Mutating an antibody Fv against a protease inhibitor I9 family protein

The target is a protease inhibitor I9 family protein from a Chloroflexota bacterium: MEILDELRVRLEKNPSATVNLIVRTQDDPRNHAAHLESRGITIRHTYSLISGIAIQAAASDALALAREPWVISMEEDKVVHTL

The starting Fv, numbered sequentially along each chain, is: VH: EVQLVESGGGLVKPGGSLKLSCAASGFTFSNHVMSWVRQSPEKRLEWVAEVGISGSYKYYPDTLTGRFTISRDNAKNTLYLEMTSLRSEDTAMYYCASTADGLNYWGQGTLVTVSA VL: DIVMTQSPSSLAVSVGEKVTMSCRSSQSLFKPIFKINFLAWFQQKPGQSPKMLIYWASTRESGVPDRFTGSGSGTDFTLTISSVQAEDLAVYYCKQAYSGNTFGGGTKLEIK

The predicted pose of the binder on its target:
């Protein structure tokens, strides 16, 4: 499972913070949707053709998710607001 | 055959409310992010709402937050847009659409006219 | 929101000519985790709903003729029609899907 060291350290330091992430998955991310939501993880978008999913989660839940065998990598999703 | 059929458009006075519906068929509705897109009389396209596959995540442009509410009923294969505090600038053709991941699903649109 | 700027606003060409139109975003549309630019091109013919031509900046939608080519990356994107045909009369829109969705103002293509 791949995650930038900088991101992993931020998640570890702020376990209750809400973060937006993109997760690359081994299989169709829709297979995991119900499980993710049962754990309080919000699914923002699914990318079925490229096996990815955009989520919003507590940092601690994201770190736990990183241990799942179907998770290949994680990256912070930079959400843009009106300037 | 994929079909998205919008309904619920019409003439409404400023400050009024309207609820649009979109009936979906020919694909697995619950697998796809759904959106409402509107087109003004000047032909400008504006994405106005998006809802995730379970219905729990909803996203709106900042200018529409608080006036429009998107929702879905996956058991009925139906998408909704609830519009309140309508203004003349909301006059547009409203399309139901799913265009994520190279999908090209569009309805025919339903016309909303906001006029005194 | 990410601002999308299209140019020119309109153009007129003869059948068989090459057409190039541009779309610029206020920030990069590239997501490194996927190595994809989240930019799409849509065609809207008179009286019709928009139809996707290109997604991920350069991938043609199924059934779209080879004369349509999407190119560019980051903030600068181009739609090219190599040999315009009469049925290409339309307004062309770009759209970002990096964060939310934003359409450009459109480029109207007319046939002389």
């Amino acid at each position: 499972m791949e995650i930038l060291d900088e991101l992993r350290v931020r998640l570890e330091k702020n376990p209750s913070a809400t973060v937006n992430l993109i997760v690359r998955t081994q299989d169709d991310p829709r297979n995991h949707a119900a499980h993710l939501e049962s754990r309080g993880i919000t699914i923002r978008h699914t990318y079925s053709l490229i096996s990815g999913i955009a989520i919003q989660a507590a940092a601690s839940d994201a770190l736990a998710l990183a241990r799942e065998p179907w998770v290949i990598s994680m990256e912070e999703d930079k959400v843009v607001h009106t300037l | 055959e994929v079909q998205l059929v919008e309904s619920g458009g019409g003439l409404v006075k400023p400050g009024g409310s309207l609820k649009l519906s979109c009936a979906a068929s020919g694909f697995t509705f619950s697998n796809h992010v759904m959106s409402w897109v509107r087109q003004s009389p000047e032909k400008r396209l504006e994405w106005v709402a998006e809802v995730g596959i379970s219905g729990s995540y909803k996203y709106y442009p900042d200018t529409l937050t608080g006036r429009f509410t998107i929702s879905r009923d996956n058991a009925k294969n139906t998408l909704y847009l609830e519009m309140t505090s309508l203004r003349s600038e909301d006059t547009a053709m409203y399309y139901c659409a799913s265009t994520a991941d190279g999908l090209n699903y569009w309805g025919q649109g339903t016309l909303v006219t906001v006029s005194a | 929101d990410i601002v999308m700027t299209q140019s020119p606003s309109s153009l007129a060409v003869s059948v068989g000519e090459k057409v190039t139109m541009s779309c610029r975003s206020s920030q990069s549309l590239f997501k490194p985790i996927f190595k994809i630019n989240f930019l799409a091109w849509f065609q809207q013919k008179p009286g019709q709903s928009p139809k996707m031509l290109i997604y991920w900046a350069s991938t043609r939608e199924s059934g779209v003729p080879d004369r349509f080519t999407g190119s560019g990356s980051g903030t600068d994107f181009t739609l090219t029609i190599s040999s315009v045909q009469a049925e290409d009369l339309a307004v062309y829109y770009c759209k970002q899907a990096y964060s939310g969705n934003t359409f450009g103002g459109g480029t109207k293509l007319e046939i002389k």

All structures and effects on binding are computed predictions, not measurements.

The first design combines heavy-chain Ser56Asn/Asp101Val with light-chain Ile33Leu/Phe34Val. Ser56 grazes target Glu37, while Asp101 lies against target Tyr47 and Leu49 and hydrogen-bonds to the Ser48 backbone. Ile33 and Phe34 share target Ile22 and Arg24, with Phe34 also reaching Tyr47, Ile50 and Gly52. The binder is predicted to lose much of its affinity, and no reliable complex emerges. Valine can supply neither the aspartate's hydrogen bond nor the ring's broad surface, so either substitution could be responsible.

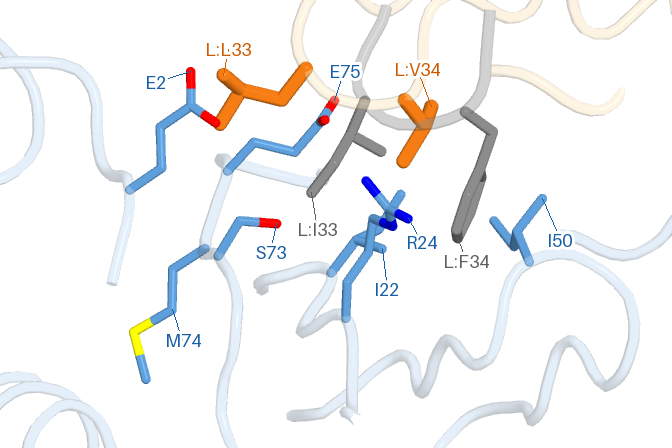
Light-chain Ile33Leu/Phe34Val near target Ile22, Arg24 and Ile50, with old side chains gray, new ones orange and target residues blue. Dashes in these pictures mark polar contacts in a single prediction; the text follows the consensus of the predictions, so the two can differ.

Next come heavy-chain Gly52Val/Tyr57Ser and light-chain Ile33Val/Ile36Val. Gly52 skims target Arg44, Tyr57 rests on Thr42 and Arg44, and the two isoleucines cover the target's Ile22 and Ile50, respectively. Predicted affinity is severely compromised, with no settled pose. Three side chains shrink at once, probably stripping away too much packing.

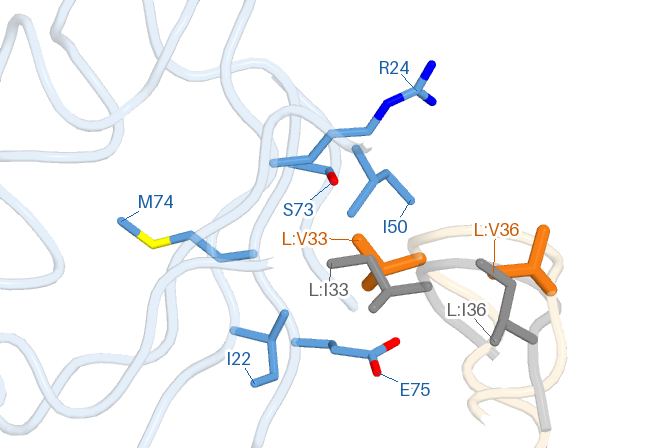
Light-chain Ile33Val/Ile36Val near target Ile22, Arg24 and Ile50.

Heavy-chain Val33Ile/Ser54Arg/Ser56Gly is paired with light-chain Pro32Leu. Val33 sits against target His45 and Ser54 hydrogen-bonds to Glu37, while Ser56 and Pro32 brush target Glu37 and Glu75. The set is modelled as strongly affinity-reducing and cannot be placed reliably. Arginine complements glutamate in charge but may be too long here, and exchanging proline or adding glycine can unsettle a loop.

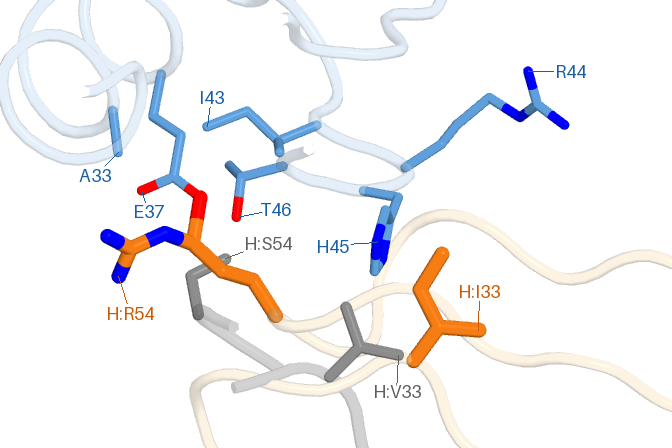
Heavy-chain Ser54Arg/Val33Ile near target Glu37 and His45.

In heavy-chain Gly52Arg/Tyr59Glu with light-chain Ser99His, the original glycine and tyrosine lie lightly against target Arg44 and Val80, and the serine hydrogen-bonds to the Val80 backbone. The computed call is a large loss, without a dependable pose. Both replacements of heavy-chain Gly52 add bulk, so space there may be tight, though neither is tested alone.

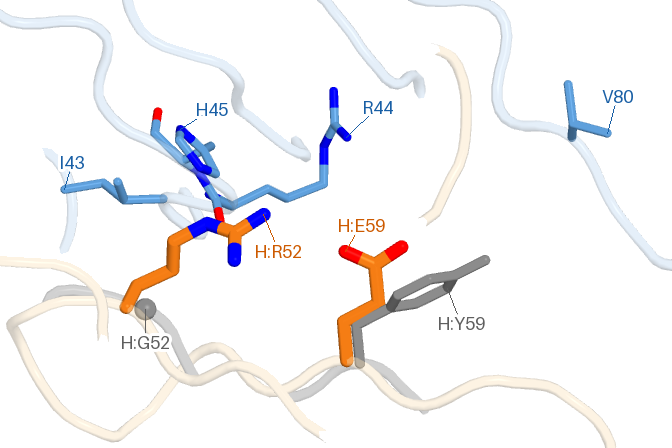
Heavy-chain Gly52Arg/Tyr59Glu, overlaid on the earlier pose, near target Arg44 and Val80.

Heavy-chain Asn31Asp/Thr99Asp introduces two carboxylates. Asn31 lies against target Arg30 and hydrogen-bonds to it through its own backbone, whereas Thr99 has no regular partner. Predicted affinity sinks far below the current lead, and the pose becomes uncertain. An acid beside arginine looks attractive, and the contacts do not explain this result.

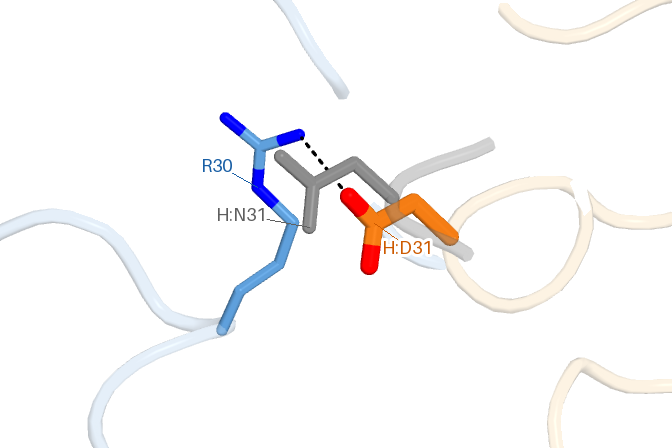
Heavy-chain Asn31Asp beside target Arg30.

Heavy-chain Asn31Tyr/Ser54Asp with light-chain Ile33Lys/Phe34Val revisits the residues facing target Arg30, Glu37 and the Ile22 patch. A steep fall in affinity is expected, with no trustworthy complex. Asp54 would bring like charge to target Glu37, while the light-chain mutations probably weaken the hydrophobic cover over Ile22.

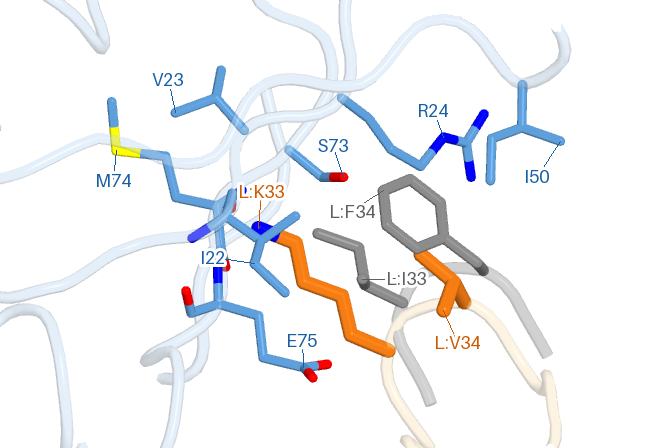
Light-chain Phe34Val/Ile33Lys, overlaid on the earlier pose, near target Ile22, Arg24 and Glu75.

Heavy-chain Tyr59Phe/Asp101Arg alters the tyrosine skirting target Val80 and the aspartate bonded to the target's Ser48 backbone. Modelled affinity is badly compromised, and the pose is unresolved. Like the earlier valine, arginine cannot accept a hydrogen bond as aspartate does, making it the likelier cause, although the missing hydroxyl could also matter.

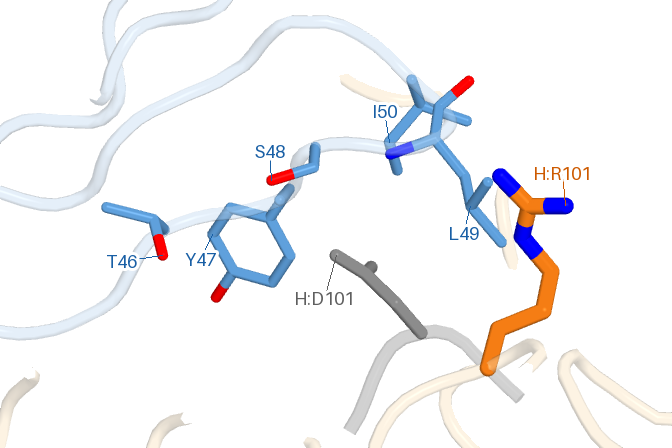
Heavy-chain Asp101Arg, overlaid on the earlier pose, near target Tyr47, Ser48 and Leu49.

In heavy-chain His32Tyr/Val33Gln/Thr99Asp/Leu103Thr, His32 grazes target Arg30, Val33 meets His45, and the other two have no persistent contact. The combination is predicted to be roughly affinity-neutral. Gln33 keeps the packing and adds hydrogen bonds to target His45 and Thr46, including the latter's backbone. Asp99 brushes target His45, while Tyr32 and Thr103 stay clear. The other mutations may offset the new bonds, and Thr99Asp appears tolerable in this company.

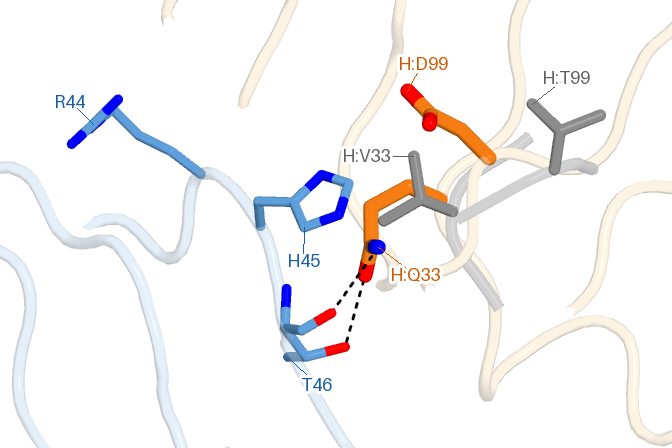
Heavy-chain Val33Gln/Thr99Asp near target His45 and Thr46.

Heavy-chain Ser54Ala/Ser56Thr/Tyr57Gln comes with light-chain Tyr98Arg. The serines face target Glu37, Tyr57 covers Thr42 and Arg44, and Tyr98 just reaches target Lys78. The computed call is a heavy loss, with no stable placement. Removing a hydrogen-bonding hydroxyl and an aromatic ring from one loop plausibly loosens its hold.

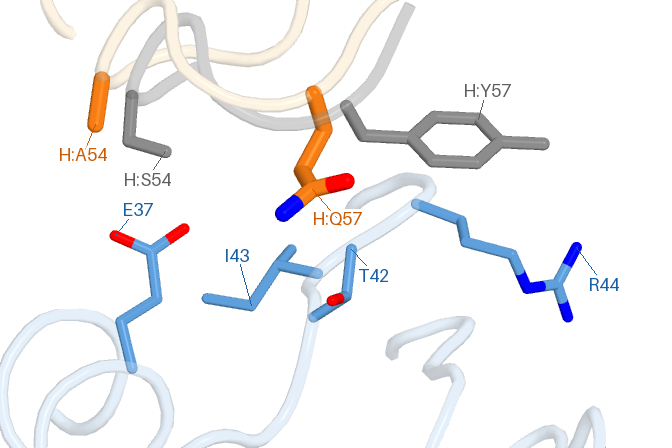
Heavy-chain Tyr57Gln/Ser54Ala, overlaid on the earlier pose, near target Glu37, Thr42 and Arg44.

Heavy-chain Val33Gln/Lys58Thr/Ala100Asp changes the valine against target His45 and two residues without lasting contacts. Predicted affinity rises plainly above the current lead, and all three mutations are carried forward. Gln33 again bonds to target His45 and Thr46, Asp100 settles against His45, and Thr58 remains uninvolved. An amide that both donates and accepts hydrogen bonds seems suited to this polar strand, but the earlier level result with Gln33 suggests its companions matter.

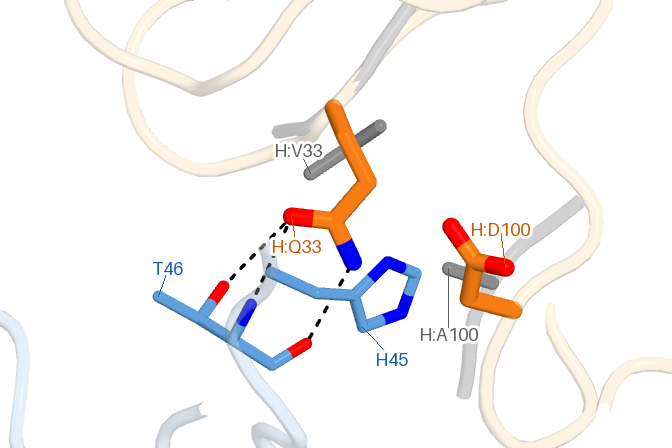
Heavy-chain Val33Gln/Ala100Asp near target His45 and Thr46.

On that background, heavy-chain Gln33His/Tyr57Leu/Asp101Asn is joined by light-chain Lys31Ser. The heavy-chain residues engage the target between Thr42 and Leu49, while Lys31 lies on target Ile22 and forms a salt bridge with Asp77. A large drop in affinity is predicted, with no reliable pose. Four established contacts change together, so the cost cannot be assigned to one.

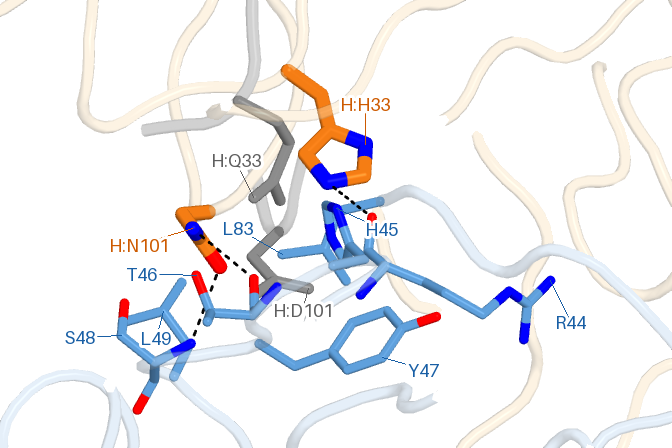
Heavy-chain Asp101Asn/Gln33His near target His45, Thr46 and Ser48.

Heavy-chain His32Tyr accompanies light-chain Lys31His/Asn37Asp/Asn101Tyr. His32 skims target Arg30, Lys31 holds the Asp77 salt bridge, and neither asparagine has a steady partner. Modelled affinity is improved, and this design becomes the current lead. His31 now rests on target Val79, Tyr32 and Tyr101 graze target Arg30 and His45, and Asp37 stays free.

The pose also shifts. Heavy-chain Ile53 picks up target Ile43, and light-chain Phe38 and Tyr98 pick up Ile50 and Val79. Meanwhile heavy-chain Asp62 and Asp100 and light-chain Ile2 lose their holds on target Thr82, His45 and Val80, respectively. The new hydrophobic packing may outweigh these losses and the salt bridge.

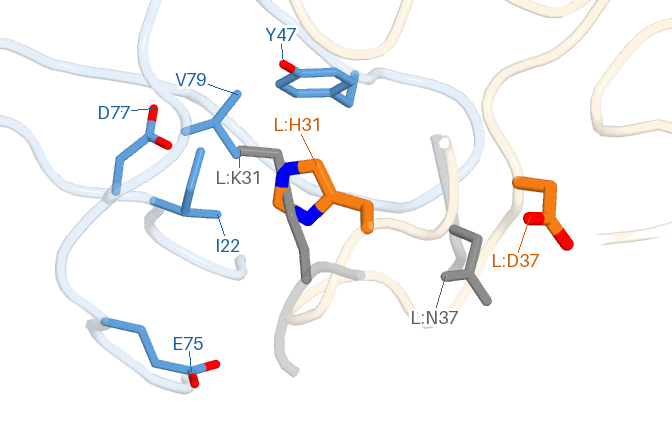
Light-chain Lys31His/Asn37Asp near target Ile22, Asp77 and Val79.

Light-chain Tyr98Leu/Ser99Gly changes the tyrosine now on target Val79 and the serine bonded to the Val80 backbone. The pair is computed to be affinity-enhancing, and both mutations are kept. Leu98 retains the Val79 contact, while Gly99 gives up the bond and lightly meets target Val80, His81 and Leu83. Leucine suits a valine partner, and glycine may let the loop fit closer to the target's tail.

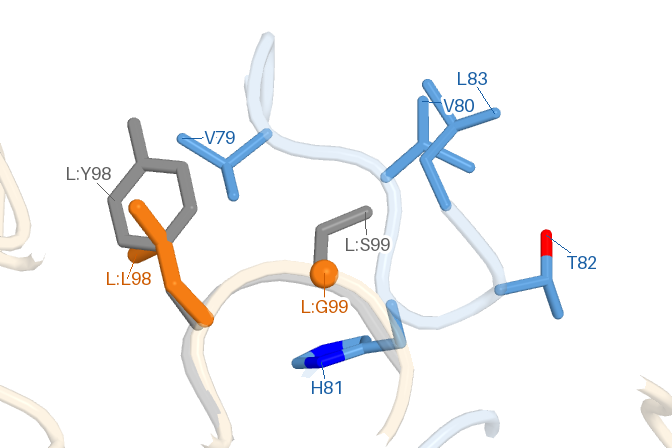
Light-chain Ser99Gly/Tyr98Leu along target Val79 to Leu83.

Heavy-chain Ser54Asn/Leu103Val with light-chain Leu98Glu alters the hydrogen bond to target Glu37, a glancing contact with Arg30 and the packing on Val79. The predicted call is a large loss. Asn54 preserves the bond and adds packing, Val103 loses touch, and Glu98 only skims target Val79 and His81. Putting charge against a hydrophobic partner is the likeliest problem.

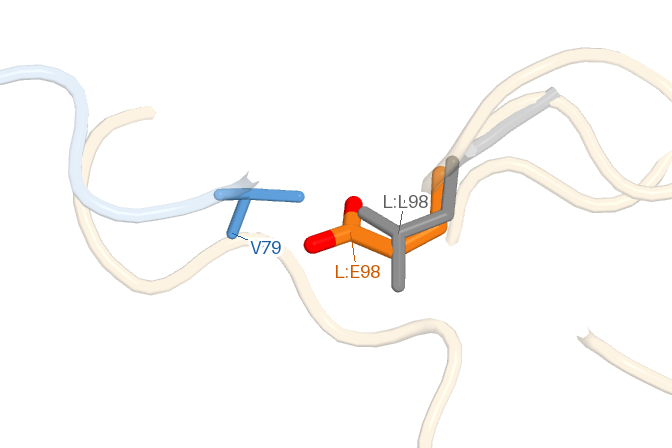
Light-chain Leu98Glu beside target Val79.

Heavy-chain Tyr57Phe/Asp100Leu is combined with light-chain Leu98Val. Tyr57 covers target Thr42 and Arg44, Asp100 brushes Thr46 and Ser48, and Leu98 meets Val79. Expected affinity falls far below the current lead. Phe57 keeps its partners and Leu100 lies against target His45 and Tyr47, but Val98 loses contact and heavy-chain Gln33 leaves His45. Heavy-chain Tyr59 gains packing on target His45, and Asp101 regains Tyr47 and Ser48, apparently without compensating. Leu100 may displace the glutamine, and valine seems too short at 98.

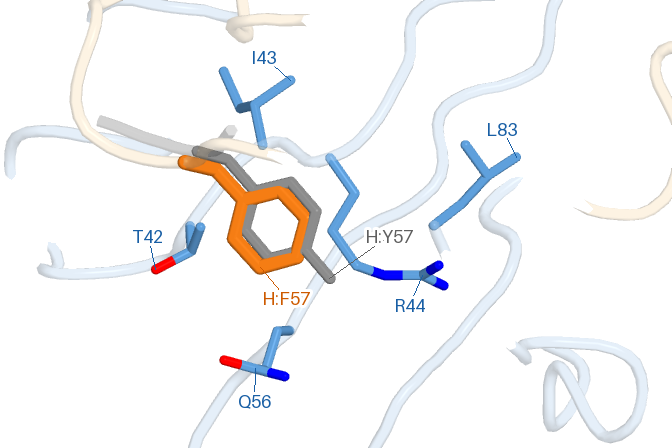
Heavy-chain Tyr57Phe near target Thr42 and Arg44.

Heavy-chain Ile53Val with light-chain Phe38Ile changes the residues on target Ile43 and Tyr47, respectively. The binder is predicted to lose considerable affinity. Val53 still reaches Ile43, and heavy-chain Tyr59 gains a hydrogen bond to target His81, but Ile38 makes no lasting contact. Losing the aromatic packing on Tyr47 is the more probable cause.

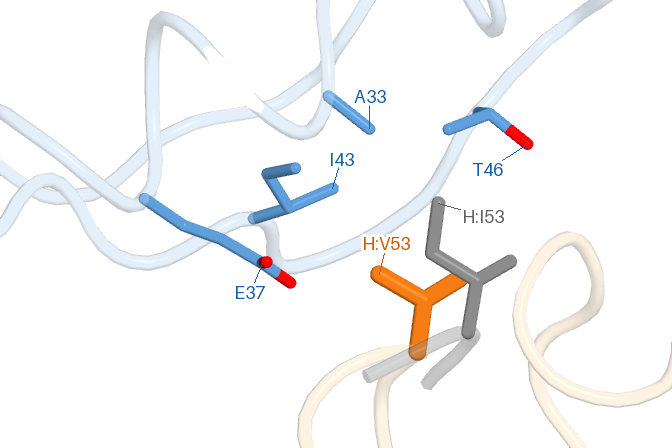
Heavy-chain Ile53Val near target Ile43.

The best design overall carries heavy-chain His32Tyr/Val33Gln/Lys58Thr/Ala100Asp and light-chain Lys31His/Asn37Asp/Tyr98Leu/Ser99Gly/Asn101Tyr, and is predicted to bind far better than the starting Fv, with a confidently modelled interface: VH: EVQLVESGGGLVKPGGSLKLSCAASGFTFSNYQMSWVRQSPEKRLEWVAEVGISGSYTYYPDTLTGRFTISRDNAKNTLYLEMTSLRSEDTAMYYCASTDDGLNYWGQGTLVTVSA VL: DIVMTQSPSSLAVSVGEKVTMSCRSSQSLFHPIFKIDFLAWFQQKPGQSPKMLIYWASTRESGVPDRFTGSGSGTDFTLTISSVQAEDLAVYYCKQALGGYTFGGGTKLEIK

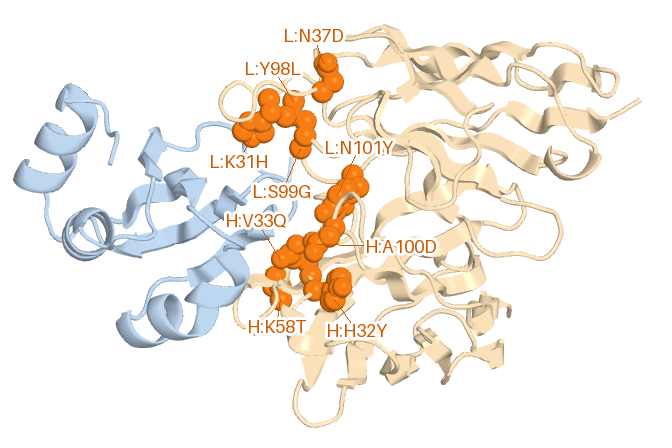
The final complex, with the target pale blue, the binder pale orange and mutated side chains as orange spheres.

The predictions favor broad hydrophobic cover over the target's Ile22, Tyr47, Leu49 and Ile50, supplied by light-chain Ile33, Phe34, Phe38 and Trp56. Along the target's tail, they favor light-chain Leu98 on Val79, followed by glycines at 99 and 100, the second pairing backbone to backbone with His81.

The target strand from Thr42 to Thr46 appears to want both hydrogen bonds and packing. Heavy-chain Gln33 bonds to His45 and Thr46, Glu50 to His45 and Tyr59 to the Arg44 backbone, while Ile53 covers Ile43 and Tyr57 covers Thr42 and Arg44. On the target helix, heavy-chain Ser54 gives Glu37 a small, neutral donor, and Asn31 meets Arg30.

Since mutations always came in groups, the cautions are inferences. The predictions argue against shrinking the light-chain hydrophobic residues, charging or shortening light-chain Leu98, enlarging heavy-chain Gly52, and replacing heavy-chain Tyr57 or Asp101, although that aspartate is not among the final design's main contacts. The salt bridge to target Asp77, by contrast, appears dispensable when other contacts take its place.